Nanobody design against a HigA family antitoxin

The target is a HigA family addiction module antitoxin from Alphaproteobacteria.

Target sequence, possibly a single domain of the protein: MADGTLRDQSIEPSHPGELLGEIVIPGTGLPKTHIAQRLHLSRQTLHDIITRKQPVTPTVAAKLGKLFGNGAGFWIRMQATYDTWHAEHDVDVSQIETLDMA

Starting nanobody, numbered sequentially rather than by an antibody scheme: QVQLVESGGGLVQAGGSLRLSCAASGSIFSFNSMGWYRQAPGKQREVVATSILSVIAYYADSVKGRFTISRDNDKNTVDLQMNNLKPEDTADYYCRATRRLPSGEQVVYWGQGTQVTVSS

Co-folded model of the target and the binder:
Amino acid sequence: MADGTLRDQSIEPSHPGELLGEIVIPGTGLPKTHIAQRLHLSRQTLHDIITRKQPVTPTVAAKLGKLFGNGAGFWIRMQATYDTWHAEHDVDVSQIETLDMA
Amino acid sequence: QVQLVESGGGLVQAGGSLRLSCAASGSIFSFNSMGWYRQAPGKQREVVATSILSVIAYYADSVKGRFTISRDNDKNTVDLQMNNLKPEDTADYYCRATRRLPSGEQVVYWGQGTQVTVSS
Repeated sequence: MADGTLRDQSIEPSHPGELLGEIVIPGTGLPKTHIAQRLHLSRQTLHDIITRKQPVTPTVAAKLGKLFGNGAGFWIRMQATYDTWHAEHDVDVSQIETLDMA
Repeated sequence: QVQLVESGGGLVQAGGSLRLSCAASGSIFSFNSMGWYRQAPGKQREVVATSILSVIAYYADSVKGRFTISRDNDKNTVDLQMNNLKPEDTADYYCRATRRLPSGEQVVYWGQGTQVTVSS
């Protein structure tokens, strides 16, 4: 068990929207509005993803993977890692027993 | 004091190839992105290709399939292989690198440029 330390398991993984907004889009030098247009997303939807108000859905991941050439899987796996960490840290499962079946 | 130094520009006939190279001197750190931009006379500077975190190679639609970007993080270099060149590829080509500081601030570095002229 990771006990209240700075262990790697306790570190919140990055949301893919943060990577997109802080690194990927600035790396292109293109405005966020241009990127939203290329992705066929509203400006508000892109903003919500970048600010972590909305997940990268499989549909959005496909668009990102096509636009940036790194495939939908990259984006979906990053979102899944983020969501898994939150599920494991935010949900109390202490009253649920692992099923022991023979 | 970071300097980006481009090389490989020149005059080439349509259909030909050139390879541009950019080296970062004076840098003791890695960049988040390194890439190539171009500016033709009377036009705005536009992205050609950029390598971001070694996981994304972004290309402008006008160059996809003809240009290939490659990056060497150990040498802090980025190259652009340009094949099947067309007269509309004539421009000054600039190396661009970005770095996100620990403060969160983005710093952009530009090279001085190298001229590519594609004659018909």

Every structure and binding outcome here is computed, and none has been measured.

The first mutant, V55D, changes a valine in the binder's CDR2 that rests against target Phe74. Versus the starting design, our initial reference, V55D is predicted to bind worse. No reliable pose emerges, so the new contacts are unknown, but a charged carboxylate probably gives up water for little return beside an aromatic ring. Val55 stays.

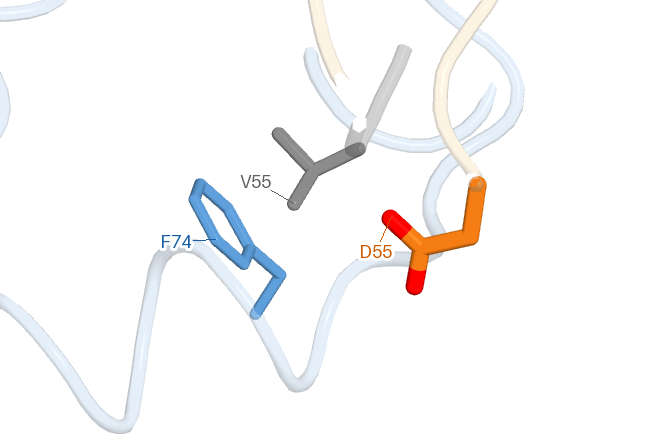
V55D laid onto the reference pose near target Phe74, with the old side chain gray, the new one orange and target residues blue. Each close-up shows one of several predicted models, with close polar atoms joined by dashes; only those that persist from model to model count as bonds in the text.

A57S replaces a CDR2 alanine that only grazes target Phe68. This mutant behaves as an improved binder in the prediction and becomes the reference. The backbone of Ser57 now hydrogen-bonds to that of Phe68, and binder Thr50, Ile56 and Tyr58 gain packing against target Thr28, Phe74 and Arg38, respectively. The new bond does not use the serine hydroxyl, so the benefit may be indirect, coming from how this stretch of CDR2 settles against the target.

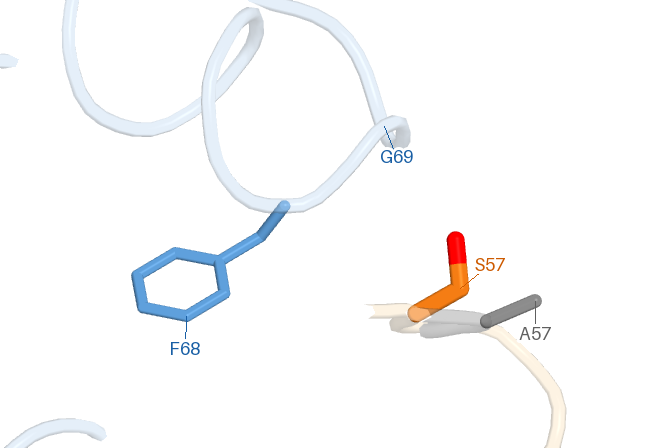
A57S beside target Phe68 and Gly69.

Y58F removes the hydroxyl from a CDR2 tyrosine that lies against target Thr28, Leu30, Arg38, Leu67 and Phe68 and hydrogen-bonds to Arg38. The predicted binding verdict for Y58F is steady, and the reference is unchanged. Phe58 keeps Thr28, Leu30 and Phe68. The Ser57 backbone bond and some nearby packing disappear, while binder Arg100 gains a salt bridge to target Glu18. The ring seems to matter more than its hydroxyl, although gains and losses may simply cancel.

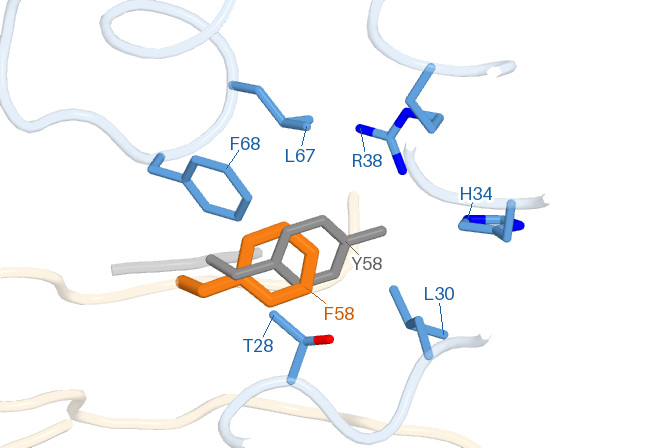
Y58F among target Thr28, Leu30, Arg38, Leu67 and Phe68.

I52Q+L53Y+S57M+Q106L alters two loops. In CDR2, Ile52 touches target Ile23, Val24 and Gly27, Leu53 touches Ile23, and Ser57 bonds to the Phe68 backbone. In CDR3, Gln106 bonds to the backbone of target Glu22 and meets Pro26. Versus the reference, the mutant is predicted to bind far worse and is dropped. It has no dependable pose. A polar glutamine and a bulky tyrosine may fit poorly on this nonpolar helical surface, but no single replacement can be blamed.

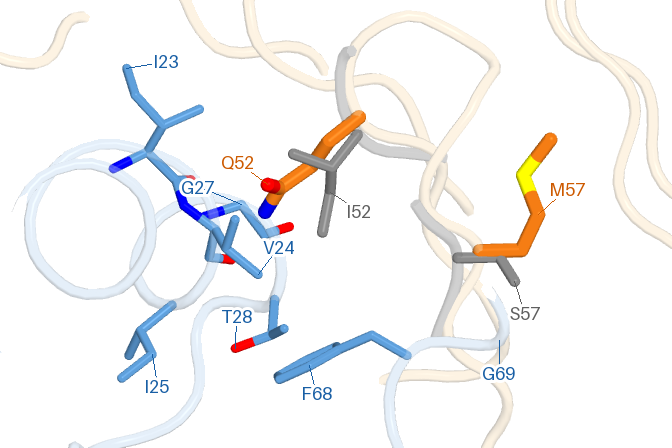
I52Q and S57M laid onto the reference pose, with target Ile23, Val24, Gly27 and Phe68.

S30T+S57T+E105P+Q106Y revisits Ser57 and Gln106, bonded to the backbones of target Phe68 and Glu22, and adds binder Ser30 and Glu105, which have no lasting target contact. The mutant is modelled as a compromised binder and is set aside. Yet Thr57 keeps its backbone bond and adds another hydrogen bond to Phe68, while Tyr106 bonds to the backbones of target Ile23 and Gly27 and still meets Pro26. These contacts do not explain the decline. Proline might restrict CDR3 unfavorably, but its effect is not isolated.

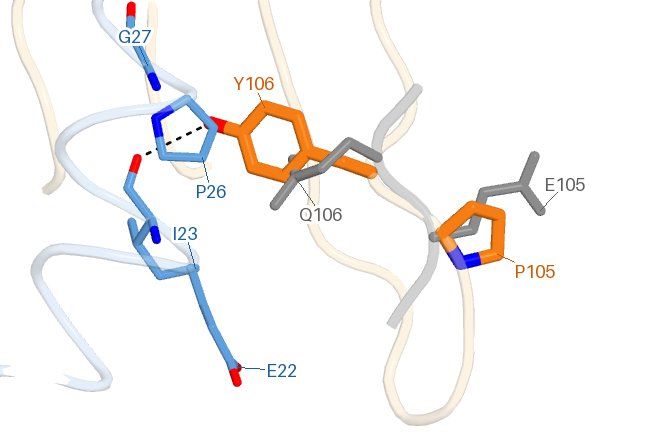
Q106Y and E105P, with target Glu22, Ile23, Pro26 and Gly27.

S33A+I52V+Y58G+R100E spans all three CDRs. Binder Ser33 touches target Gly27, Ile52 covers Ile23, Val24 and Gly27, and Tyr58 occupies the patch around Leu30. Binder Arg100 lies along target Glu22 and Ile23, forming a salt bridge with the glutamate. The computed verdict is greatly worsened binding, so the reference stands. No pose can be trusted. Plausible contributors are the lost ring at position 58 and a negative charge facing Glu22.

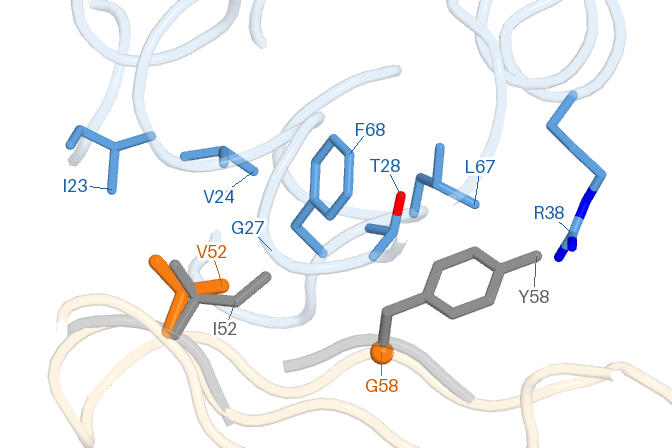
Y58G and I52V laid onto the reference pose, with target Ile23, Val24, Arg38 and Phe68.

Q106I puts a nonpolar side chain in place of the CDR3 glutamine that bonds to the target Glu22 backbone and touches Pro26. Versus the reference, Q106I is expected to bind about equally well, and it is not kept. Ile106 loses the hydrogen bond but retains Pro26, and binder Ile56 picks up target Trp75. The bond appears dispensable, perhaps because water can satisfy that backbone instead.

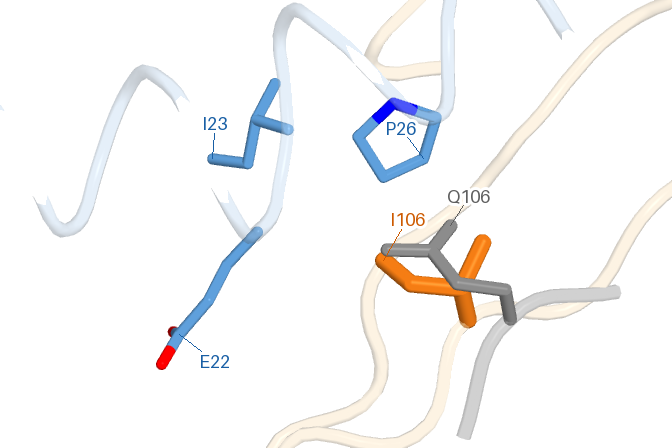
Q106I near target Glu22, Ile23 and Pro26.

I56M changes a CDR2 isoleucine nestled among target Val24, Phe68, Asn70 and Phe74. The mutant behaves as an improved binder in the calculation and becomes the reference, carrying A57S with it. Met56 keeps Val24, Phe68 and Asn70 and trades Phe74 for Trp75. Methionine is longer, unbranched and more flexible, which probably lets it fit this largely aromatic patch more comfortably.

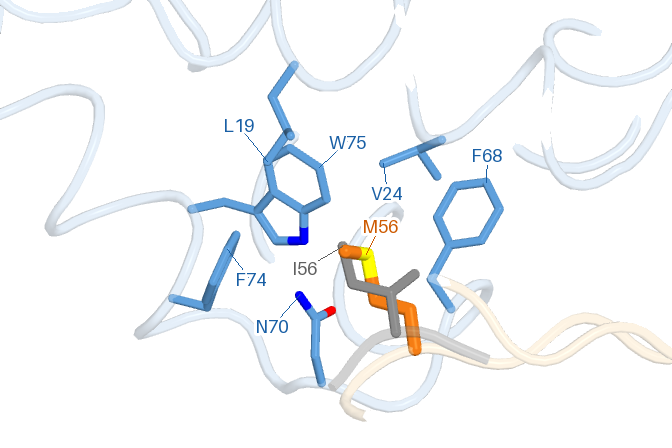
I56M among target Val24, Phe68, Asn70, Phe74 and Trp75.

S57H enlarges the CDR2 residue whose backbone pairs with target Phe68. The predicted binding verdict is steady, so Ser57 remains. His57 preserves the backbone bond and adds packing against Gly69 in a target loop, with no evident benefit. An interaction made through the main chain can apparently survive quite different side chains.

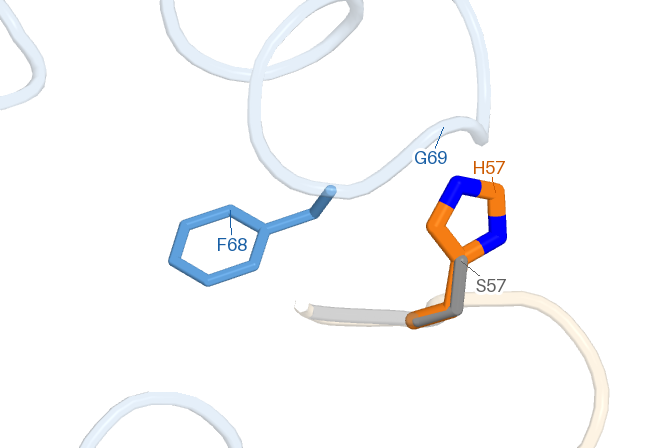
S57H beside target Phe68 and Gly69.

In N32D+V55I+Y58F+R100K, the outgoing CDR1 Asn32 touches target Ile23, while Val55 in this reference only brushes target Phe68, Gly69 and Asn70. Binder Tyr58 contacts target Thr28, Leu30, Arg38 and Leu67, with hydrogen bonds to His34 and Arg38, and binder Arg100 pairs with Glu22. Versus the reference, the mutant is predicted to bind better, and all four replacements are carried forward.

Asp32 still touches Ile23, Phe58 keeps the packing without the hydrogen bonds, and Lys100 preserves the salt bridge. Ile55, larger by one carbon, reaches target Phe74. That added hydrophobic contact is a tempting explanation, especially as Y58F alone made little difference earlier, but the credit belongs to the set.

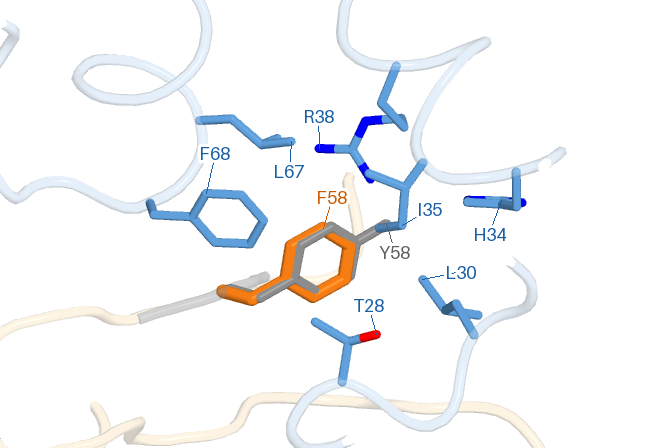
Y58F with target Thr28, Leu30, His34, Arg38 and Leu67.

D32I+I52L+R96S+K100H changes residues facing one helical stretch of the target. Binder Asp32 meets Ile23, Ile52 meets Val24 and Gly27, CDR3 Arg96 bonds to the backbones of Pro26 and Gly27, and Lys100 pairs with Glu22. The mutant is modelled as a severely compromised binder and is discarded. Its pose is uncertain. Serine is probably too short to replace the arginine's bonds, and mostly neutral histidine is a poor salt-bridge partner, though the other replacements may contribute too.

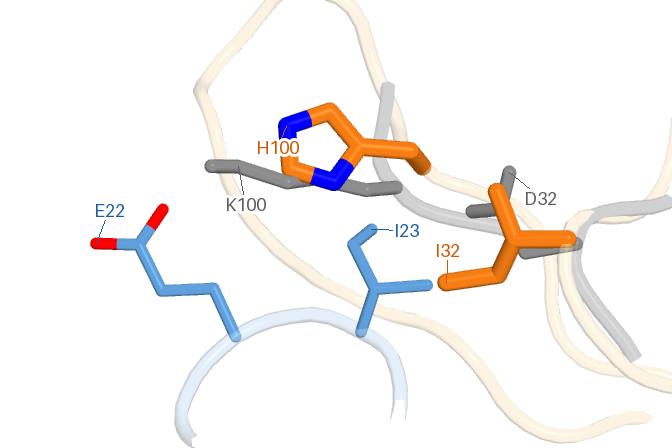
K100H and D32I laid onto the reference pose, near target Glu22 and Ile23.

S57T, now alone, adds a methyl group to the serine paired with the target Phe68 backbone. The computed binding verdict is steady, and the reference keeps serine. Thr57 holds the same bond, and binder Gln106 gains contact with target Pro26. This suggests that threonine was not the main problem in S30T+S57T+E105P+Q106Y, although the surrounding sequence has since changed.

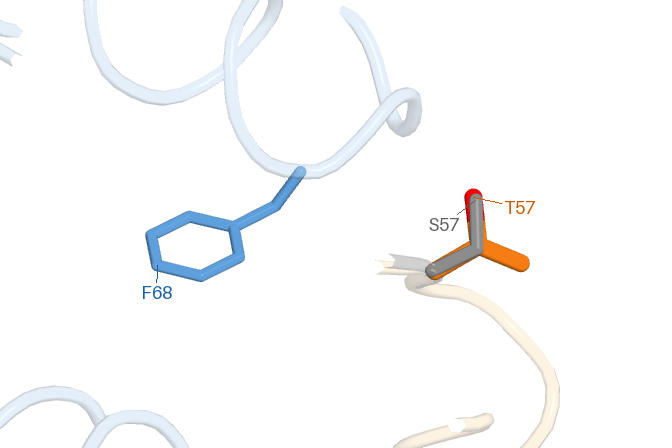
S57T beside target Phe68.

D32L+I52V+I55V+F58L replaces the aspartate on target Ile23 and shrinks three CDR2 residues: Ile52 on target Val24 and Gly27, Ile55 on Phe74, and Phe58 on the Leu30 patch. Versus the reference, it is predicted to bind far worse and is not retained. The pose shifts. Leu32 has no stable contact, Val52 moves to target Leu19 and Ile23, and Leu58 moves to Val24 and Gly27, while Val55 still meets Phe74. Binder framework Tyr37 loses its bonds to the backbones of target Thr28 and Gly29. Staying hydrophobic is apparently not enough, as side-chain shape may also hold the binder in register.

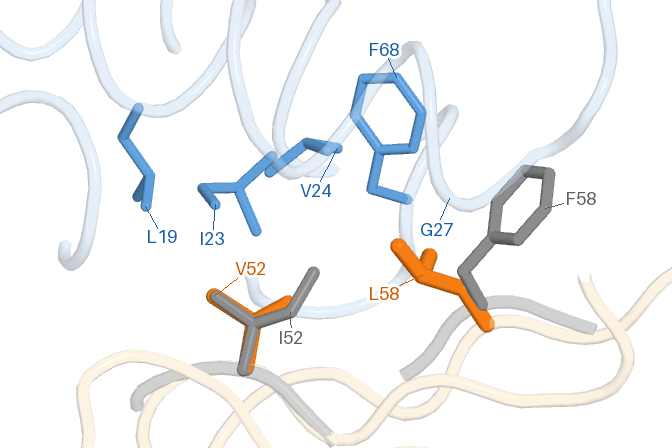
F58L and I52V, with the old binder laid onto the new pose, near target Leu19, Ile23, Val24 and Gly27.

D32A+I52T+L53D+Y59R affects binder Asp32 and Leu53, both on target Ile23, along with Ile52 on Val24 and Gly27, and CDR2 Tyr59, which only skims target Arg38. In the prediction it behaves as a severely compromised binder, and the reference stays. No convincing pose is found. Polar or charged groups at positions 52 and 53 probably suit the nonpolar helix poorly, and Arg59 might repel Arg38, but these effects cannot be separated.

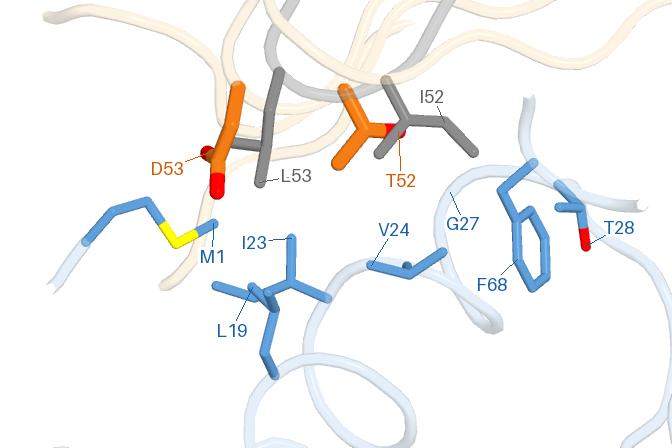
I52T and L53D, with target Leu19, Ile23, Val24 and Gly27.

S33D changes the small CDR1 residue lying against target Gly27. The predicted binding verdict is worsened, so Ser33 is kept. Asp33 still touches Gly27, but binder Arg96 loses its hydrogen bond to that glycine's backbone. The carboxylate may draw the arginine away or sit uneasily near the target's carbonyl oxygens.

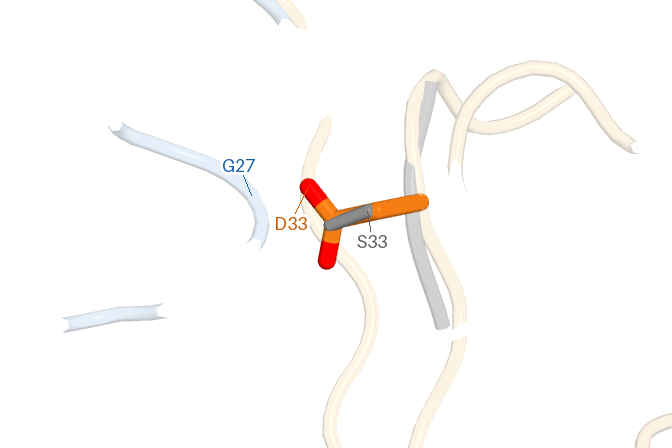
S33D beside target Gly27.

F58V exchanges the CDR2 ring spanning target Thr28, Leu30, Arg38 and Leu67 for a short branched side chain. Versus the reference, F58V is expected to bind worse, and Phe58 stays. Val58 loses those partners and touches only target Phe68. Since tyrosine and phenylalanine fare similarly, the likely requirement is the reach and broad face of an aromatic ring.

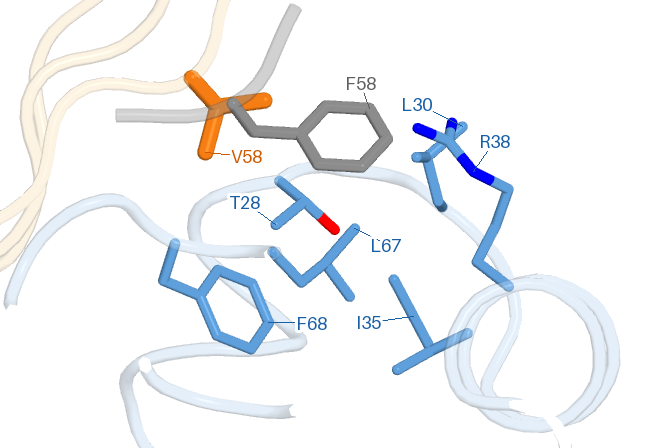
F58V among target Thr28, Leu30, Arg38, Leu67 and Phe68.

The best design overall carries N32D+V55I+I56M+A57S+Y58F+R100K. It is predicted to bind far better than the starting nanobody, and its interface is modelled with confidence.

Final sequence: QVQLVESGGGLVQAGGSLRLSCAASGSIFSFDSMGWYRQAPGKQREVVATSILSIMSFYADSVKGRFTISRDNDKNTVDLQMNNLKPEDTADYYCRATRKLPSGEQVVYWGQGTQVTVSS

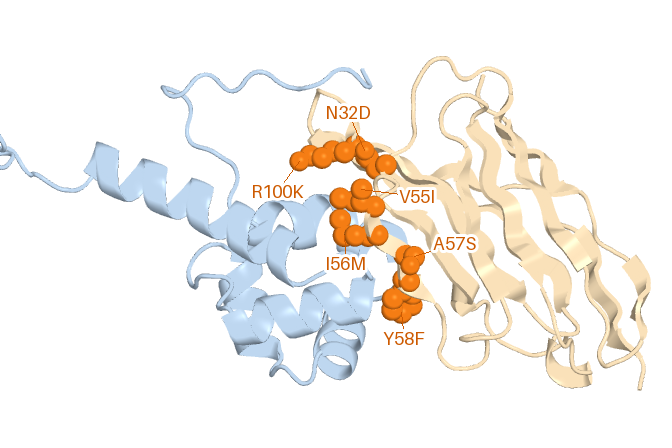
The final complex, with the target pale blue, the binder pale orange and side chains that differ from the start as orange spheres.

Against this target, the predictions favor a closely fitted, largely hydrophobic CDR2. Binder Ile52 and Leu53 cover the target helix at Ile23, Val24 and Gly27, a nonpolar residue at 55 meets Phe74, methionine at 56 reaches Phe68 and Trp75, and an aromatic ring at 58 spans the patch around Leu30. Binder position 57 pairs with the Phe68 backbone, with serine preferred to alanine and threonine or histidine tolerated.

Around that core, the favored designs keep a small, uncharged serine at 33, Arg96 on the target backbone at Pro26 and Gly27, and a positive side chain at 100 facing Glu22. Position 106 accepts glutamine or isoleucine. The binder's unaltered Tyr37 and Thr50 bond to the target backbone, while its Val47 touches Leu30 and its Asp61 pairs with Arg38.

The predictions disfavor aspartate at binder positions 33 and 55 and a small side chain at 58. They also disfavor combinations that shrink or add polarity to the hydrophobic CDR2 residues, or remove the positive charges at 96 and 100. Because positions 52, 53, 96 and 100 change only alongside others, their individual preferences are less certain.